Student: The target is a PH domain-containing protein from Sphingobacteriaceae, possibly just one domain: MRANLTREDFEEWLFAMSEKLEEFTNFFEQETSKKLSYSPQSIDDVEEWLLVKFSSTEEILKAEHQYTLDLVSRYIGETFRENLRGKWDIDLEHEKDIYYHLPVVVADKGSRPIAPYPLITASVNKRGGSYIGAVLNHALRGGN

The starting minibinder is: MADELIKRFVRALRENRDDPDFQDELINLAYIRLMQAGHPEAVKIKRRLYEGMAAGSFDGFLQ

This is the structural model for those sequences.
Amino acid sequence: MRANLTREDFEEWLFAMSEKLEEFTNFFEQETSKKLSYSPQSIDDVEEWLLVKFSSTEEILKAEHQYTLDLVSRYIGETFRENLRGKWDIDLEHEKDIYYHLPVVVADKGSRPIAPYPLITASVNKRGGSYIGAVLNHALRGGN
Amino acid sequence: MADELIKRFVRALRENRDDPDFQDELINLAYIRLMQAGHPEAVKIKRRLYEGMAAGSFDGFLQ
Repeated sequence: MRANLTREDFEEWLFAMSEKLEEFTNFFEQETSKKLSYSPQSIDDVEEWLLVKFSSTEEILKAEHQYTLDLVSRYIGETFRENLRGKWDIDLEHEKDIYYHLPVVVADKGSRPIAPYPLITASVNKRGGSYIGAVLNHALRGGN
Repeated sequence: MADELIKRFVRALRENRDDPDFQDELINLAYIRLMQAGHPEAVKIKRRLYEGMAAGSFDGFLQ
């Protein structure tokens, strides 16, 4: 994320969403022979692929992977958005917010924002293969 | 210095001791922020945060 991100930058990011989602899902199907469906199972498929492609959080955060990280982040976030009936948002005003300058999905009231970027890096770090799926399933149950 | 950023995340970690999945997210988000800032100790700080999570204490970050 850039330090000088603006509302216009975020709107442009959103404007490209359907195109970038299609790019990623087509790439993923070519790479893995699995068709993505914005479902919990598809989250597990993407998570498994992340662990095969990236050996560590240090690796996935390299500059050469930032485009891929953006595509995966869009897909993960859009899956959460569809399943939770949420919306994309960003905090550009509160510097002390932990999600400041990160695209998030906001579900219904009382819910913590869902930030795909740290979910992906946590998944790659833990290497369990079911981290992101568990977060989604917990959110679907209303997140006690 | 990144001290204020680390303190903010430590506060969040302390407030969420009962949610280890969220603590994992928080530690990795702190790591992302340190990497974005070019912090030379980002990997070491991530490790120390996980040590604090396992020990149930982050007192080492208050000094």

Where do they meet?

Tutor: Binder helix 2 lies across the target's I98, Y99, P118, L119 and Y131. Helix 1 reaches target K96, and helix 3 meets target E58 and N125. These structures and binding effects are model predictions, so experiments might show something different.

Student: What happens with F22→W/L26→Y in binder helix 2?

Tutor: This mutant is far inferior by the score. W22 adds target V135 to its R112 contact and Y26 rests against target I98, but binder K46 loses its salt bridge to target E58. The larger rings may shift the binder.

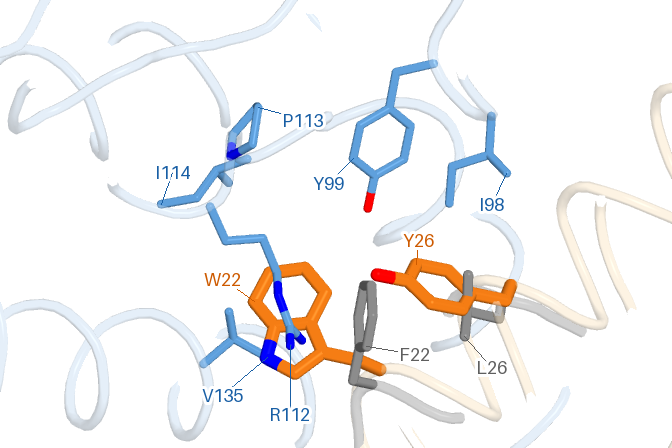
F22→W/L26→Y near target I98, R112 and V135, with old side chains gray, new ones orange and target residues blue. Throughout, dashed lines are the polar contacts of just the one model drawn; the text counts only contacts that most of the models share.

Student: And D21→L/E25→Q/Q36→E?

Tutor: It is expected to enhance affinity and becomes the incumbent. L21 keeps the backbone hydrogen bond to target Y131 and adds A134 and V135, a nonpolar patch that plausibly suits leucine better than aspartate. Q25 gives up its bond to target Y99 but still bonds to Y131, while E36 remains peripheral. The credit cannot be divided.

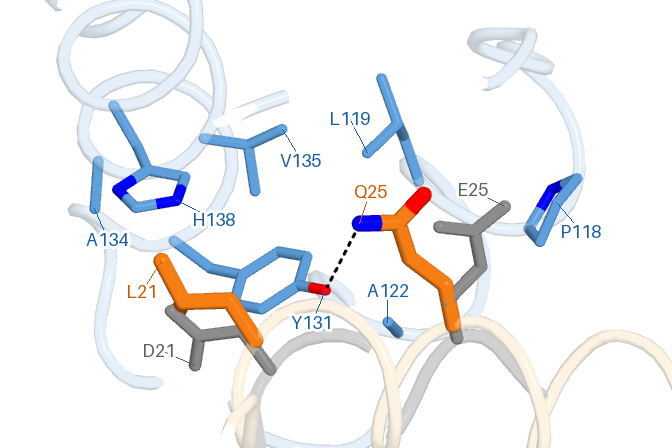
E25→Q/D21→L near target L119, Y131, A134 and V135.

Student: Building on that, F22→N/L29→Q/K46→H?

Tutor: The predicted effect is neutral, so the incumbent stays. N22 still meets target R112. Q29 retains packing with target Y99, L102 and P118 and bonds to the I98 backbone, perhaps offsetting the E58 salt bridge that H46 lacks.

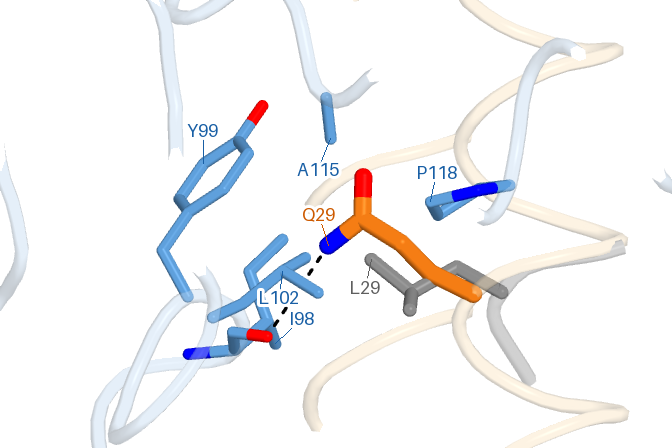
L29→Q among target I98, Y99, L102 and P118.

Student: What about L21→M/L26→I/Y31→K?

Tutor: The calculation strongly disfavors it. M21 adds target H138, and I26 only grazes I98. K31 forms a salt bridge with target E58 but leaves L61, while binder K46 loses its own bridge. The lysines may compete for that glutamate.

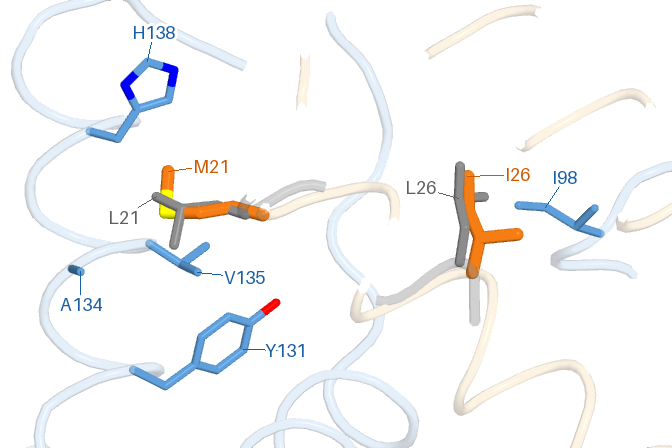
L21→M/L26→I near target I98, Y131 and H138.

Student: Suppose we take F22→N/L29→S.

Tutor: That is expected to be a much weaker binder. S29 no longer reaches target I98 or L102, and binder R33 loses its bonds to the target backbone. Since N22 appeared in a neutral mutant, short serine is the likelier cause.

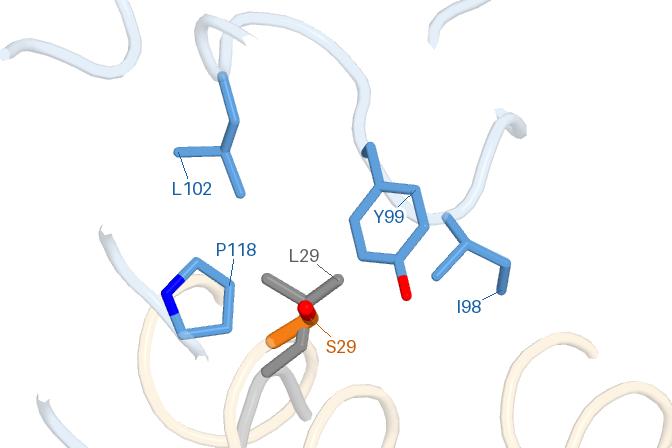
L29→S beside target I98, Y99, L102 and P118.

Student: How does R8→K/Y31→H fare?

Tutor: It is superior by the score, and both mutations join the incumbent. K8, in helix 1, keeps the bond to the target's K96 backbone and now leans on I98. The smaller H31 still bonds to target E58 but leaves T57 and L61. Binder L21 gains target H138, though the contacts offer no clear explanation.

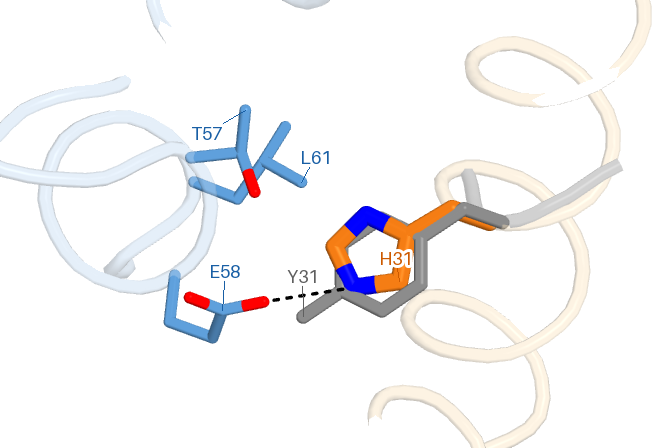
Y31→H beside target T57, E58 and L61.

Student: What of F9→H/F22→Y/V43→L?

Tutor: Predicted affinity is essentially unchanged, and the incumbent remains. Each replacement keeps its target partner: H9 with I98, Y22 with R112, and L43, in helix 3, with E58.

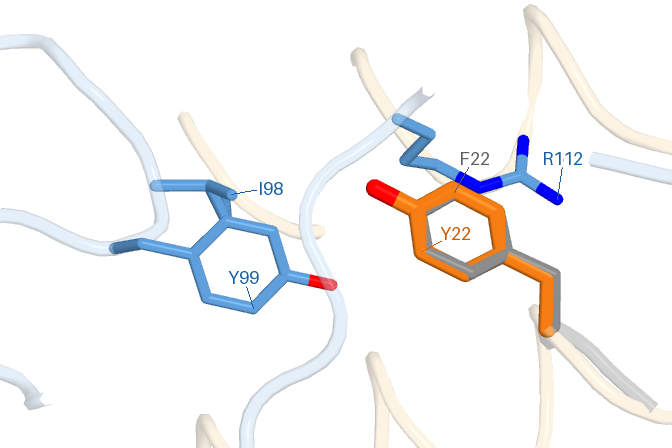
F22→Y near target I98, Y99 and R112.

Student: And just F9→H/V43→L?

Tutor: Again it ties by the score. The same contacts with target I98 and E58 persist, suggesting that both positions tolerate modest changes in shape.

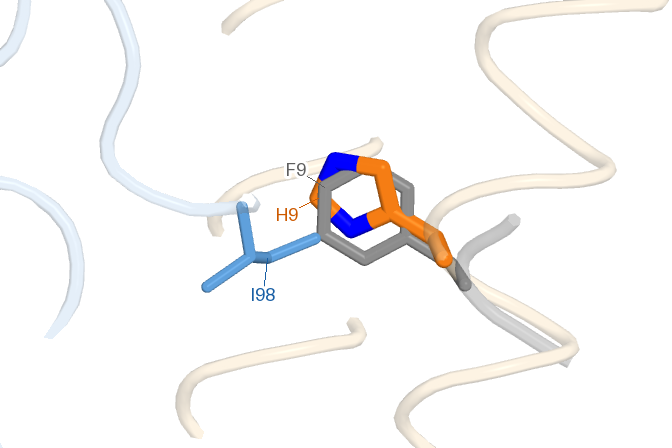
F9→H beside target I98.

Student: What does F22→Y/M35→V/R47→Q do?

Tutor: The calculation is indifferent. The Y22 hydroxyl adds a bond to target Y99, which may only repay the cost of shedding water. Residue 35 merely brushes target L61 either way, and 47 has no lasting partner.

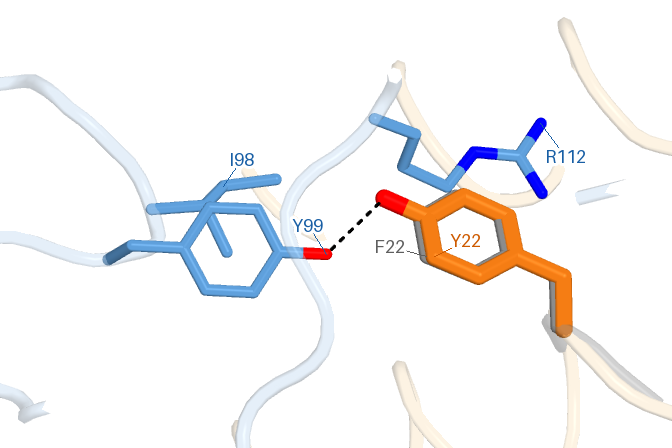
F22→Y alongside target Y99 and R112.

Student: How about K8→G/L21→N/R33→I?

Tutor: Little change in affinity is expected, so nothing carries forward. G8 loses contact, N21 retains only target Y131, and I33 trades bonds to the target's I98 and Y100 backbone for packing on R2. New bonds from binder E36 and Y50 to target R2 and N125 may compensate.

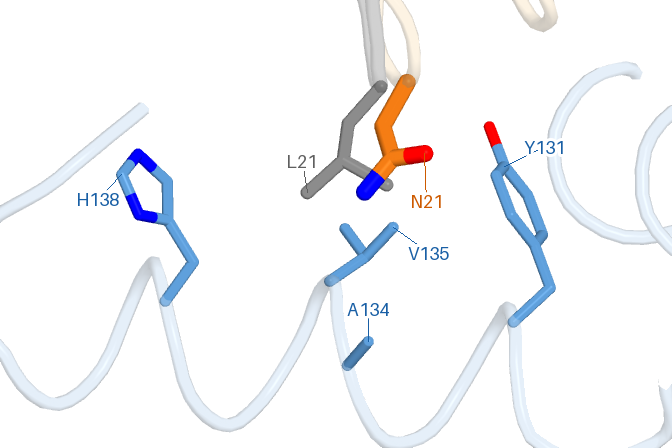
L21→N near target Y131, A134, V135 and H138.

Student: And F22→Y/R47→Q?

Tutor: It comes out level by the score. Y22 again bonds to target Y99 without evident benefit, and Q47 has no stable contact.

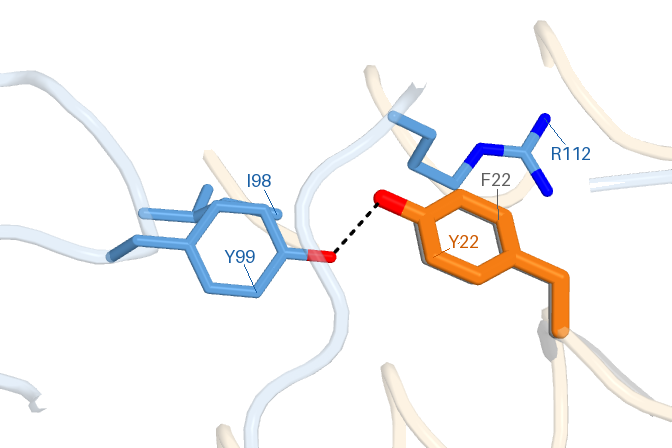
F22→Y with target I98, Y99 and R112.

Student: What follows from L21→W/E36→Y?

Tutor: The predicted effect is negative. Y36 gains target M1, L61 and Q66, but W21 loses V135 and H138. The broad ring may fit that patch poorly.

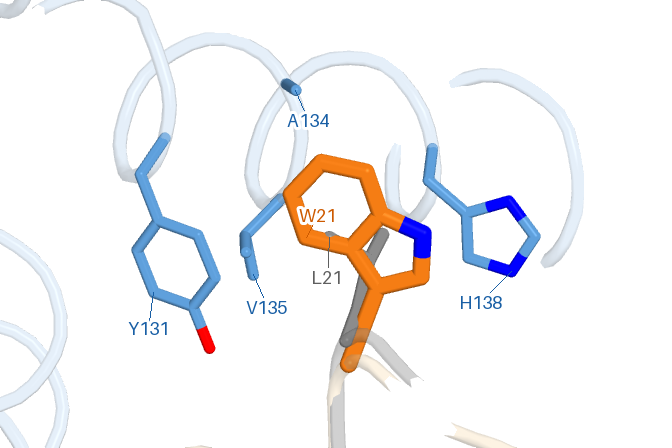
L21→W near target Y131, A134, V135 and H138.

Student: Then F22→W/Q25→W/I32→N?

Tutor: It is expected to reduce affinity sharply. W22 adds target I114, and W25 spreads from Y99 to V135. N32 bonds to target T121 but loses L61, placing a polar amide in largely nonpolar surroundings. That mismatch or the added bulk could be responsible.

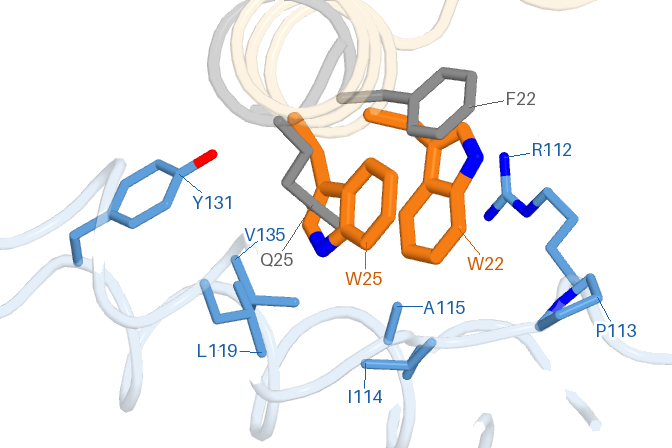
Q25→W/F22→W near target R112, I114, L119 and V135.

Student: What about F9→L/L29→V/I32→T?

Tutor: The calculation disfavors it. L9 keeps target I98, but V29 loses L102, and T32 loses L61 and P118 while bonding to T121. These smaller side chains probably underfill the center of the interface.

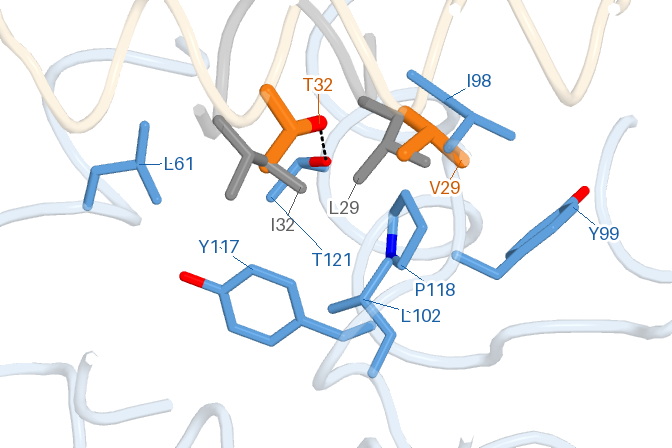
L29→V/I32→T among target L61, L102, P118 and T121.

Student: And K8→H/Q25→N/I32→L?

Tutor: A far weaker binder is expected. L32 touches the same target residues as isoleucine, but H8 loses the K96 backbone bond and the shorter N25 loses L119. Binder L21 also comes away from target Y131 and A134, so helix 2 may sit differently.

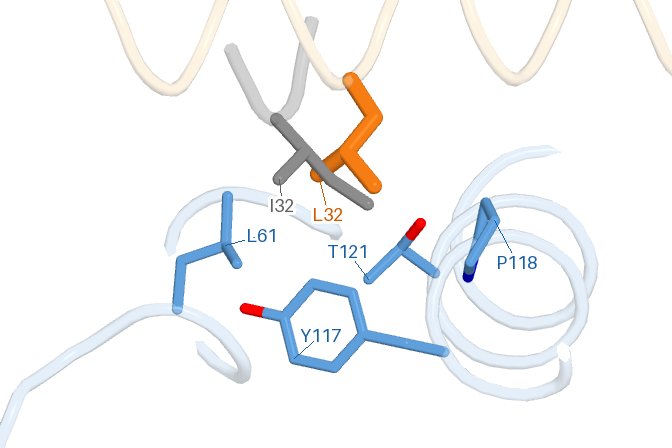
I32→L among target L61, Y117, P118 and T121.

Student: How does N16→E/F22→W/R33→W compare?

Tutor: It is inferior by the score. E16, in helix 1, turns a hydrogen bond with target R112 into a salt bridge, and W22 adds I98 and Y99. W33 moves to target A3 and H101, abandoning the backbone bonds. I33 also lacked those in a neutral mutant, so tryptophan's bulk may matter more.

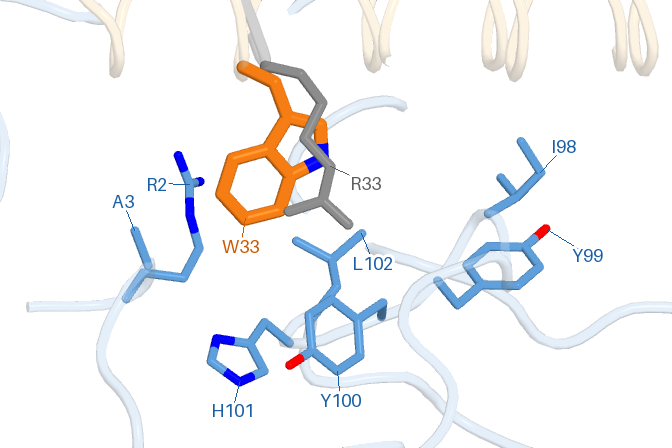
R33→W near target A3, I98, Y100 and H101.

Student: And F22→K/I32→H/V43→M?

Tutor: The predicted effect is strongly negative. K22 scarcely meets target R112, where like charges could repel. H32 keeps target L61 and gains M1 but leaves Y117, P118 and T121, apparently vacating its pocket. M43 still contacts target E58.

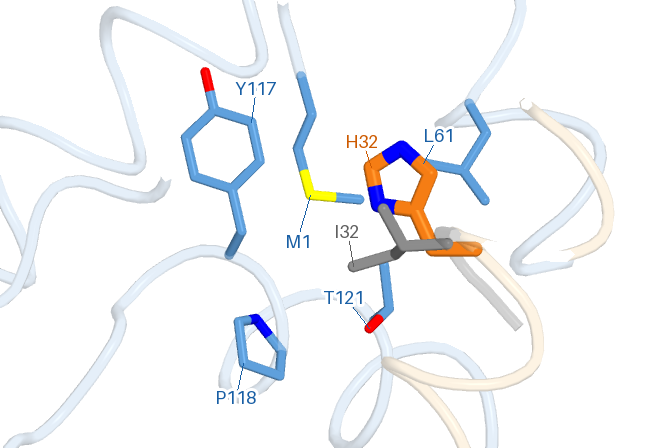
I32→H near target M1, L61, Y117 and P118.

Student: Which design is best overall?

Tutor: The incumbent carrying R8→K/D21→L/E25→Q/Y31→H/Q36→E, which is far superior to the start by the score and has a confidently predicted interface: MADELIKKFVRALRENRDDPLFQDQLINLAHIRLMEAGHPEAVKIKRRLYEGMAAGSFDGFLQ

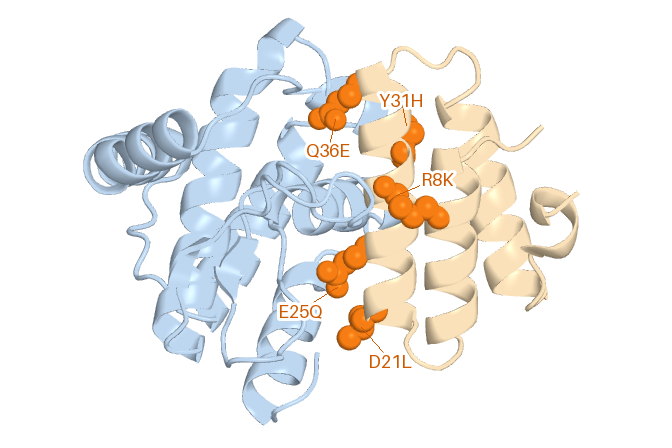
The final complex, with the target pale blue, the binder pale orange and side chains differing from the start as orange spheres.

Student: So what does this target want from a binder?

Tutor: The predictions favor a well-filled center on helix 2: isoleucine at 32 against target L61, Y117, P118 and T121, and leucine, or possibly glutamine, at 29 against target Y99, L102 and P118. They favor leucine at 21 and glutamine at 25 around target Y131, histidine at 31 beside target E58, and lysine at 8 by the target's K96 backbone. Binder positions 9, 43 and 47 look tolerant, and 22 accepts phenylalanine or tyrosine.

They disfavor short side chains at 29, replacing I32, lysine at 22 or 31, and tryptophan along this face of helix 2. Because mutations always come in groups, each individual preference is an inference.